Engineer: Our target is a ricin B-like lectin from the protist Hexamita inflata, possibly a single domain of a longer protein, in a family whose members commonly bind sugars.
Target sequence: MFRIIHTKSGLCLKPLSHDLNSKFALFEVTGSDDELYSTNDTHFIHERSKLVVSVNKMKELELHGFKKYNPKQKWTVEGDYIVNSFFDENIQENMVVCANGGNEQEKFRIQQC
The binder is an 84-residue minibinder.
Starting design: MRVRIKLTAEIEVDGEEFFLIGEQNIDLPEPPDGEIDVEDPEFRRSLRALRPRFLAEVARVRARLPPSATITEHDRLSGRRLRR

Co-folded model of the target and the binder:
């Protein structure tokens, strides 16, 4: 199990609610299991909700139901960047995916627990 | 430097999602800052070759879809560097 940490701020990626289509934000780490994810190699499964990290057509991060073959729910960690397999764009601090700009605000890391 | 240019479209029909992906890998000169130069002539030429083929595939798919279907096309001006 792991947290997804915004490197510059030290804040963790967390959904605003446990419901389908919930948006995400960055929060202080508290140790709650609401901050925890697991992976099946491609998907990030939010442990409390059992929903996955996905993106909508506006490129905003959202909680969605698991779909094995949906590339909008598939992620690759490439160095300091978490890249969406459909858009080939990485997570930004404002909770969207966008083309890599090389900025510190775009850097995320996986924190094993 | 090996770069992937990727064009994508998503289709929604009656709450179901479908995806079209067109991609091409190209070799570009190594840039001094590590950033892909989307104005590079090879990048532009490759995108100009890829885009019509992709749009033809989108058009073929659209012709077989009901009028209620929506298609959202995502055009990328930047590629992703392939290293490993």
């Amino acid at each position: 199990m792991f947290r997804i940490i915004h490197t510059k701020s030290g804040l963790c990626l967390k959904p605003l609610s446990h419901d389908l289509n919930s948006k995400f934000a960055l929060f202080e780490v508290t140790g709650s299991d609401d901050e925890l994810y697991s992976t099946n190699d491609t998907h990030f499964i939010h442990e409390r909700s059992k929903l996955v990290v996905s993106v909508n057509k506006m490129k905003e991060l959202e909680l969605h139901g698991f779909k094995k073959y949906n590339p909008k729910q598939k992620w690759t960690v490439e160095g300091d960047y978490i890249v969406n397999s459909f858009f080939d764009e990485n997570i930004q601090e404002n909770m969207v995916v966008c083309a890599n700009g090389g900025n510190e605000q775009e850097k995320f890391r996986i924190q094993q627990c | 430097m090996r770069v992937r240019i990727k064009l994508t479209a998503e289709i929604e029909v009656d709450g179901e999602e479908f995806f079209l992906i067109g991609e091409q890998n190209i070799d570009l000169p190594e840039p001094p800052d590590g950033e892909i130069d989307v104005e590079d002539p090879e990048f532009r030429r490759s995108l100009r070759a890829l885009r019509p083929r992709f749009l033809a595939e989108v058009a073929r798919v659209r012709a077989r879809l009901p009028p209620s279907a929506t298609i959202t096309e995502h055009d990328r001006l930047s590629g992703r560097r392939l290293r490993r």
What does the site look like?

Analyst: The target offers positive charge at K57, K59, K67 and K72, negative charge at E78, D88 and E89, and two neighbouring aromatics, F86 and F87. N70, P71 and the G101–N103 loop are also within the site. The starting binder sets acids E10, E12 and E17 against the lysines, bases R4, K6 and R80 against the acids, and T8, F19, I21 and H74 against the phenylalanines. Everything here, structures and effects on binding alike, is estimated from computed models, and no experiment has tested it.

Engineer: The first round combines E10D, E12W and I21L. On strand 1, E10 packs on target K57 and F86 and forms a salt bridge with K72, while E12 pairs with K57. On strand 2, I21 packs on F86. How does the trio do?

Analyst: It ranks far lower than the starting design, which remains the baseline. The model no longer places the binder reliably, so there are no new contacts to read. E12W removes a negative charge facing a lysine, which probably hurts, but the three mutations can't be separated.

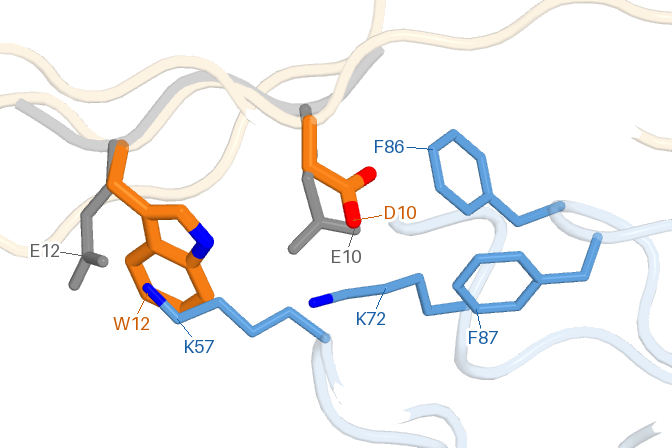
Binder mutations E10D and E12W, laid onto the earlier design's pose, with old side chains in gray, new ones in orange and target residues K57, K72, F86 and F87 in blue. These views use one predicted model apiece and draw its polar contacts as dashes; some don't hold up in repeat predictions, and the text doesn't count them.

Engineer: Next come K6R, T8P and R83P. K6 hydrogen-bonds to the backbone of target S85 and both packs on and pairs with D88. T8 packs on F86. R83, near the binder's C-terminus, has no steady contact.

Analyst: This trio is predicted to bind more tightly, and it becomes the baseline. R6 keeps the S85 hydrogen bond and the packing on D88, though this model shows no salt bridge there. P8 now reaches both F86 and F87, and P83 still touches nothing. A nonpolar proline plausibly suits the aromatic pair better than threonine, but the gain belongs to the set.

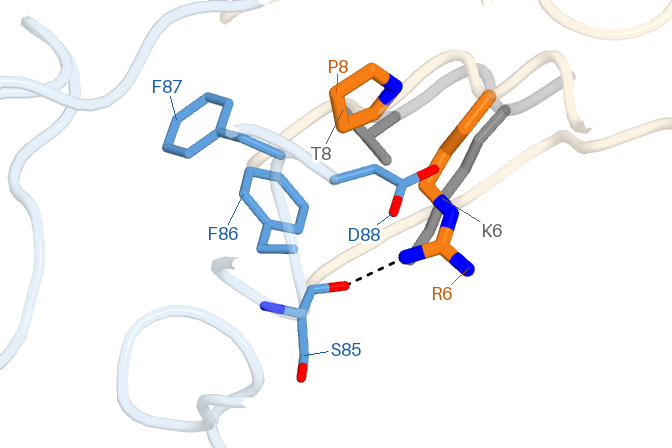
Binder mutations K6R and T8P beside target residues S85, F86, F87 and D88.

Engineer: Now R6S alone. The arginine holds the S85 backbone and packs on D88. Can a small polar residue stand in?

Analyst: Not according to the models: R6S is predicted to destabilize the complex badly, and the baseline stays. No dependable placement survives. Serine is short and uncharged, so it probably can't replace arginine's reach or its attraction to D88.

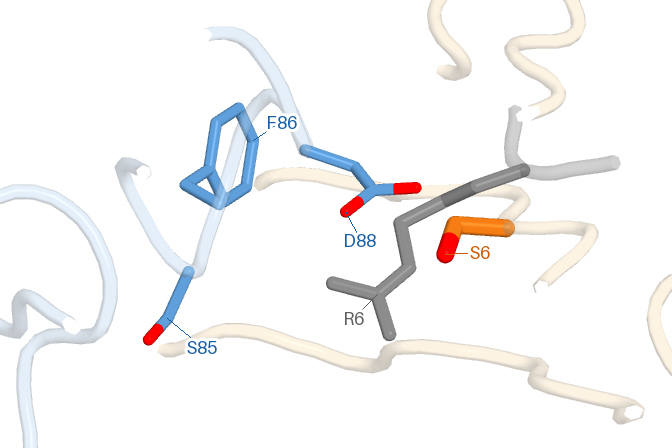
Binder mutation R6S beside target residues S85, F86 and D88.

Engineer: E35R reverses a charge in a binder loop. E35 only grazes target G101.

Analyst: The mutation outperforms its parent in silico and is carried forward. R35 packs on G101, hydrogen-bonds to that glycine's backbone and adds a hydrogen bond to N103. The longer side chain likely turns a marginal position into a real contact, and as a single mutation it earns the credit itself.

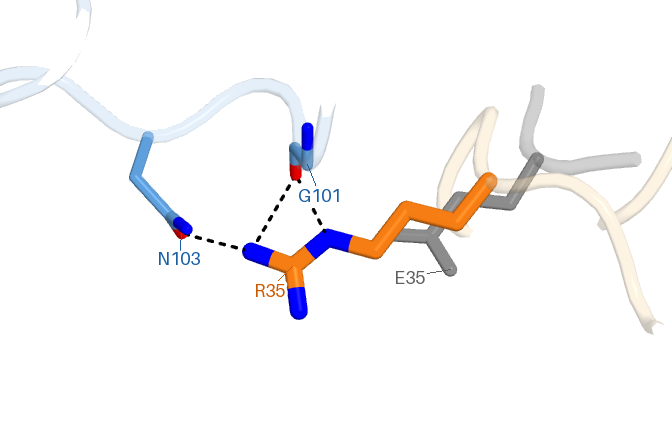
Binder mutation E35R beside target residues G101 and N103.

Engineer: The next round pairs E10T with F19M. E10 still packs on K57 and F86 and bridges to K72. F19, on strand 2, packs on N70, P71, K72 and F86.

Analyst: Predicted binding is sharply reduced, so the baseline holds. The binder loses its reliable position on the target. Threonine gives up the negative charge facing the lysines, a likely cost, while methionine gives up an aromatic ring. Which matters more is unresolved.

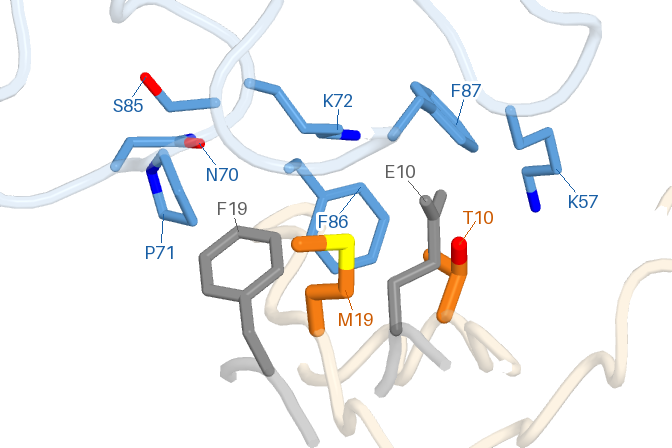
Binder mutations F19M and E10T, laid onto the earlier design's pose, near target residues K57, N70, P71, K72, S85, F86 and F87.

Engineer: What about R4P with E17R? R4 forms a salt bridge with D88. E17 hydrogen-bonds to N70 and pairs with K72.

Analyst: The pair ranks far lower and is dropped. Again the predicted complex has no trustworthy arrangement. Both mutations remove a favorable charge pairing, and E17R also sets positive against positive at K72, so repulsion is a reasonable suspicion. The shares of blame stay unknown.

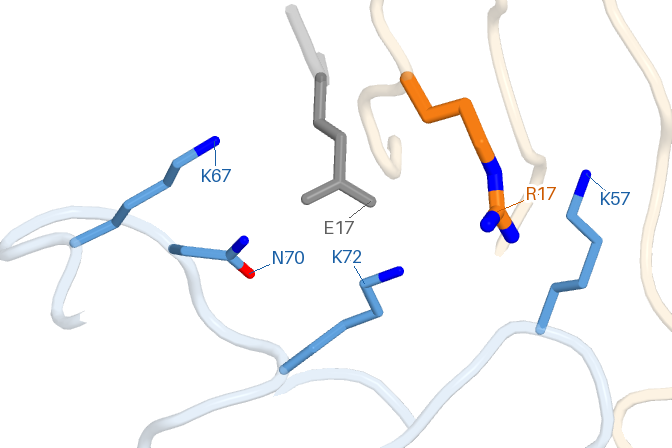
Binder mutation E17R, laid onto the earlier design's pose, near target residues K57, K67, N70 and K72.

Engineer: E10K tests position 10 by itself. The glutamate's partners are K57, F86 and K72.

Analyst: Alone, it is predicted to bind far more weakly, and the baseline is unchanged. The modelled interface falls apart. Lysine puts a positive charge next to the target's own lysines, and like charges repel, which is the probable cause.

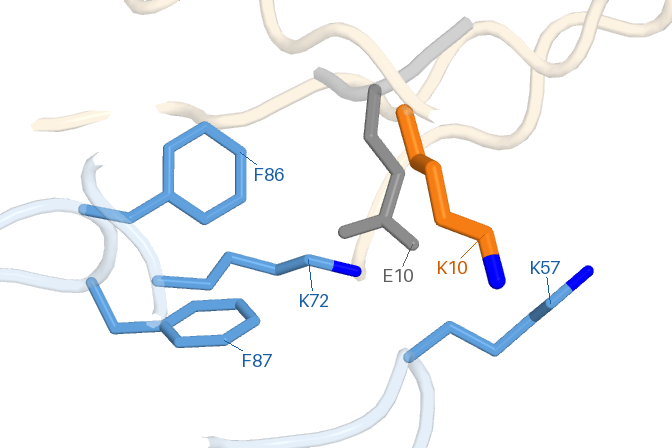
Binder mutation E10K, laid onto the earlier design's pose, near target residues K57, K72, F86 and F87.

Engineer: P31R and L77G both sit in binder loops, and neither original residue steadily touches the target. Does anything change?

Analyst: Yes: the double mutant ranks higher and becomes the baseline. Neither new residue touches the target. Nearby, S78 gains packing on E89, while R76 loses a salt bridge with E89 and a hydrogen bond to the F87 backbone. That mixed exchange doesn't explain the improvement, and the two mutations can't be told apart.

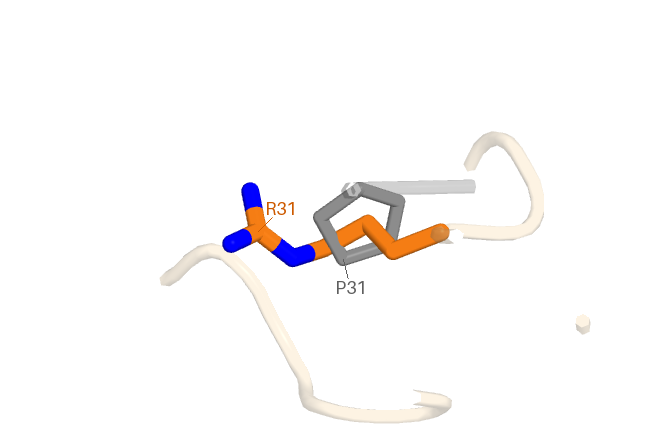
Binder mutation P31R, with no target residue close enough to be drawn.

Engineer: H74Y swaps one aromatic for a larger one. In the current baseline, H74 packs on F87.

Analyst: The tyrosine underperforms in silico, so histidine stays. Y74 actually gains contacts, packing on F86 and F87 and hydrogen-bonding to the K57 backbone, and E17 picks up a salt bridge with K67. E10, however, loses its packing on F86. Perhaps the bulkier ring disturbs that neighbor, but the contacts don't settle it.

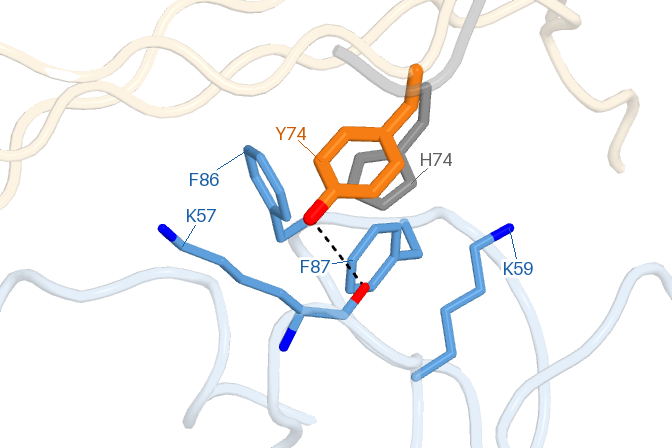
Binder mutation H74Y beside target residues K57, K59, F86 and F87.

Engineer: E10D returns, now with F19Y. E10 packs on K57, K72 and F86 and bridges to K72. F19 packs on N70, P71, K72 and F86.

Analyst: The combination is predicted to destabilize the complex strongly, and the baseline stands. D10 pairs with both K57 and K72 but no longer reaches F86. Y19 keeps all of F19's packing and adds a hydrogen bond to N70. Elsewhere, E12 pairs with K57 and H74 packs on K57 and F86, yet R6 loses its salt bridge with D88 and its hold on the F86 backbone, and E17 loses N70. Aspartate's shorter side chain may be part of the problem, since its charge is intact.

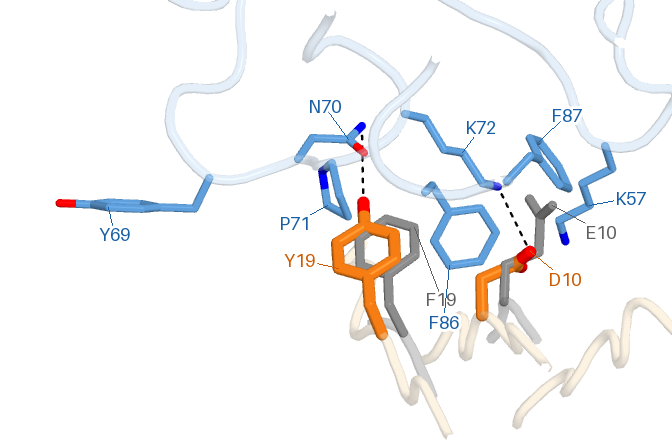
Binder mutations F19Y and E10D beside target residues K57, Y69, N70, P71, K72, F86 and F87.

Engineer: E73A removes a charge on strand 3, where E73 has no steady target contact.

Analyst: Predicted binding is essentially unchanged, and the baseline is kept. A73 touches nothing on the target either, which fits a position outside the interface.

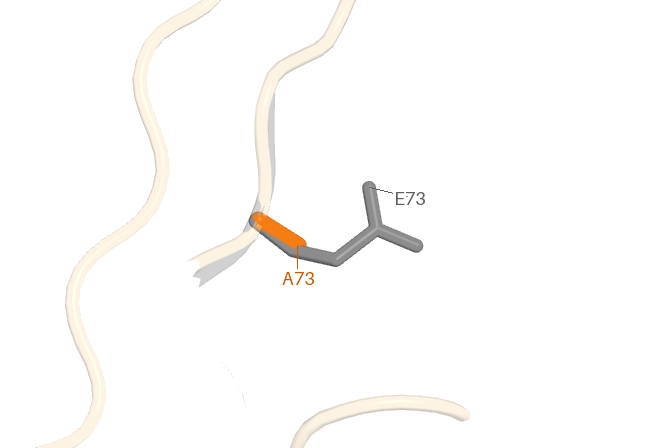
Binder mutation E73A, with no target residue close enough to be drawn.

Engineer: Three at once: E10Q, R35G and R80K. E10 has its lysine and F86 contacts. R35 packs on G101 and hydrogen-bonds to N103 and the backbones of G101 and G102. R80, on strand 4, pairs with E78 and D88 and packs on V83 and D88.

Analyst: The triple mutant ranks far below the baseline, which stays. Q10 keeps only K72, through packing and a hydrogen bond. G35 merely brushes N100, G101 and G102. K80 retains every contact R80 had. The losses at 10 and 35 therefore look like the likelier causes, glutamine lacking the charge and glycine lacking a side chain, though the round can't prove it.

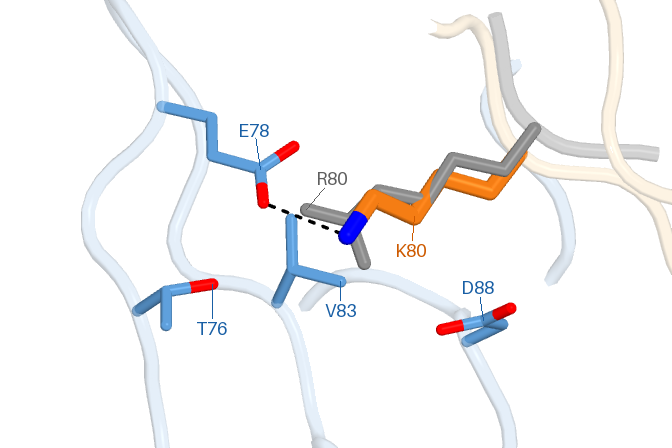
Binder mutation R80K beside target residues T76, E78, V83 and D88.

Engineer: F18G, on strand 2, removes a large side chain that has no steady contact with the target.

Analyst: Even so, the mutation is predicted to weaken binding greatly, and F18 remains. G18 has no target contact, so the interface offers no explanation. A large hydrophobic residue may instead be supporting the binder's own fold.

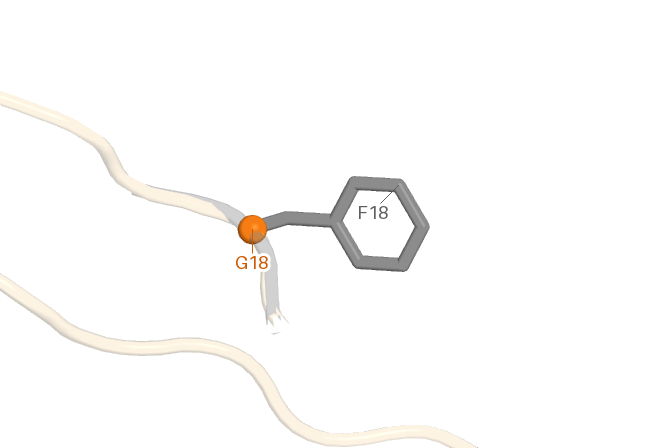
Binder mutation F18G, with no target residue close enough to be drawn.

Engineer: E23D shortens an acid on the same strand, also away from the target.

Analyst: The two versions rank about level, so the baseline carries on. D23 keeps the charge and, like E23, makes no steady contact.

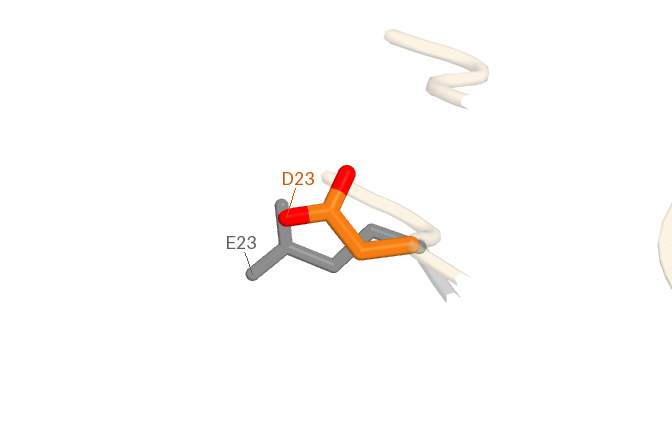
Binder mutation E23D, with no target residue close enough to be drawn.

Engineer: D27E does the reverse, lengthening an acid that has no target contact.

Analyst: Here too the prediction hardly moves, and D27 is kept. E27 preserves the charge and stays clear of the target.

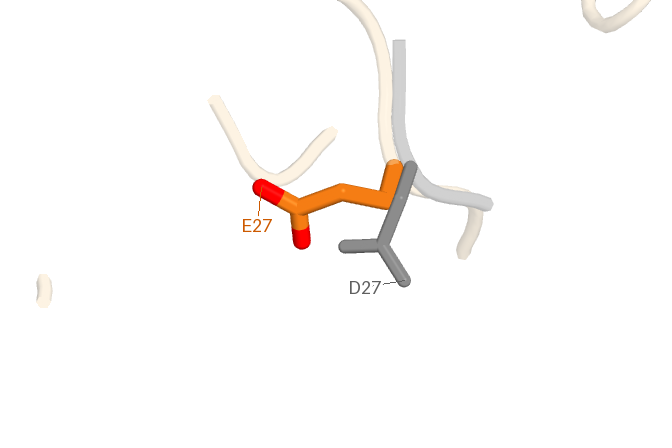
Binder mutation D27E, with no target residue close enough to be drawn.

Engineer: L20F enlarges a strand 2 residue that just grazes F86.

Analyst: Phenylalanine is predicted to bind more weakly, leaving the baseline in place. F20 grazes F86 no better than leucine did, while R6 loses its salt bridge with D88 and E10 its packing on F86. The added bulk may disturb those neighbors.

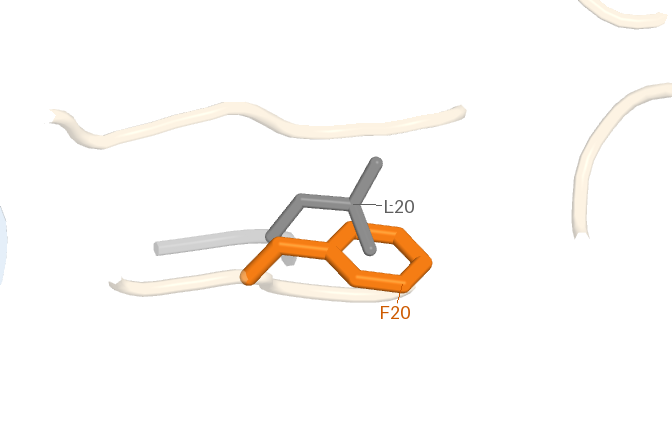
Binder mutation L20F, with no target residue close enough to be drawn.

Engineer: R6E, P8T and F19Y go in together. R6 now hydrogen-bonds to the backbones of S85 and F86 and pairs with D88. P8 packs on F86 and F87, and F19 has its usual four partners.

Analyst: In silico the trio falls far behind, and the baseline survives. The binder has no dependable placement. R6E sets negative against negative at D88, a likely source of repulsion, but the other two mutations may contribute.

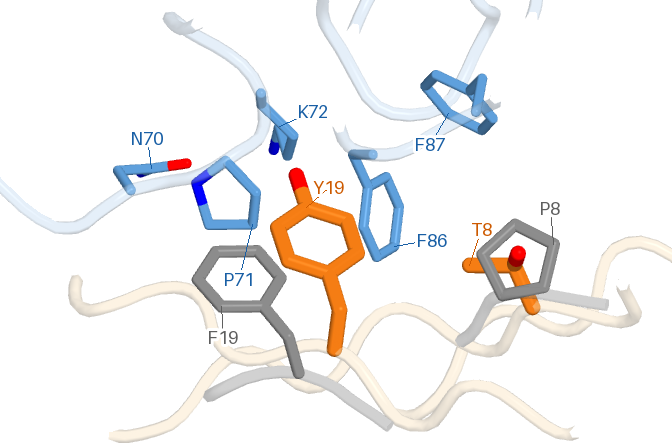
Binder mutations F19Y and P8T, laid onto the earlier design's pose, near target residues N70, P71, K72, F86 and F87.

Engineer: And R6H with R80Q? Both arginines pair with D88, and R80 also pairs with E78.

Analyst: This pair ranks far lower as well, so it is not adopted. The computed interface is lost. Both changes probably weaken the positive charge facing the target's acids, though the pair doesn't show which matters more.

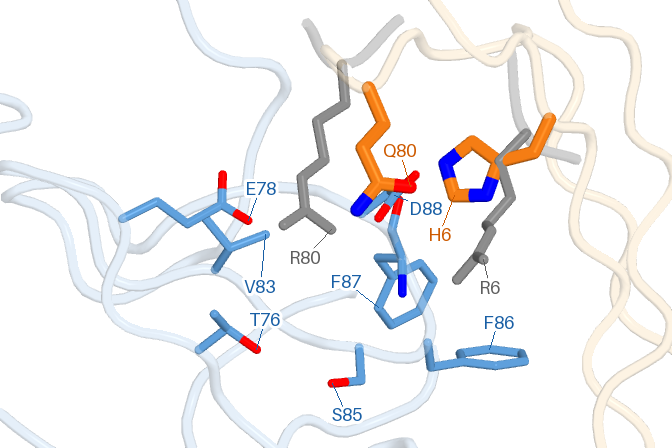
Binder mutations R6H and R80Q, laid onto the earlier design's pose, near target residues T76, E78, V83, S85, F86, F87 and D88.

Engineer: So which design finishes on top?

Analyst: The one from the P31R and L77G round, which also carries K6R, T8P, R83P and E35R. It is predicted to bind far more tightly than the starting design.
Final design: MRVRIRLPAEIEVDGEEFFLIGEQNIDLPERPDGRIDVEDPEFRRSLRALRPRFLAEVARVRARLPPSATITEHDRGSGRRLPR

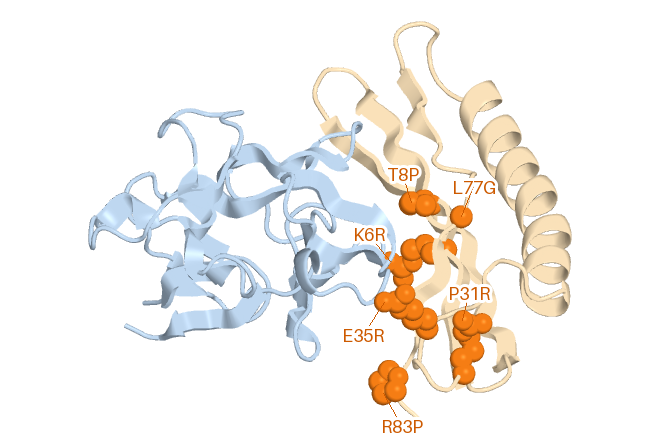
The whole final complex, with the target in pale blue, the binder in pale orange and the side chains that differ from the start as orange spheres.

Engineer: What does this target want from a binder?

Analyst: The predictions favor matching its charges. Position 10 wants glutamate: lysine fails alone, and aspartate, threonine and glutamine all appear in failed combinations. E17 plays a similar role against K72 and N70, though its only test was paired. Facing D88 and E78, the models favor long, positive side chains at 4, 6 and 80. Serine at 6 fails alone; lysine at 80 keeps its contacts, but within a losing trio.

Near F86 and F87, proline at 8 and phenylalanine at 19 look suitable, with the evidence coming from combinations, and histidine at 74 beats tyrosine directly. Arginine at 35 is a clear single gain through the G101–N103 loop. Avoid reversing charges beside the lysines or D88, and leave F18 and L20 alone despite their scant target contact. Positions 23, 27 and 73 tolerate the changes tried. The benefit of P31R with L77G remains unexplained.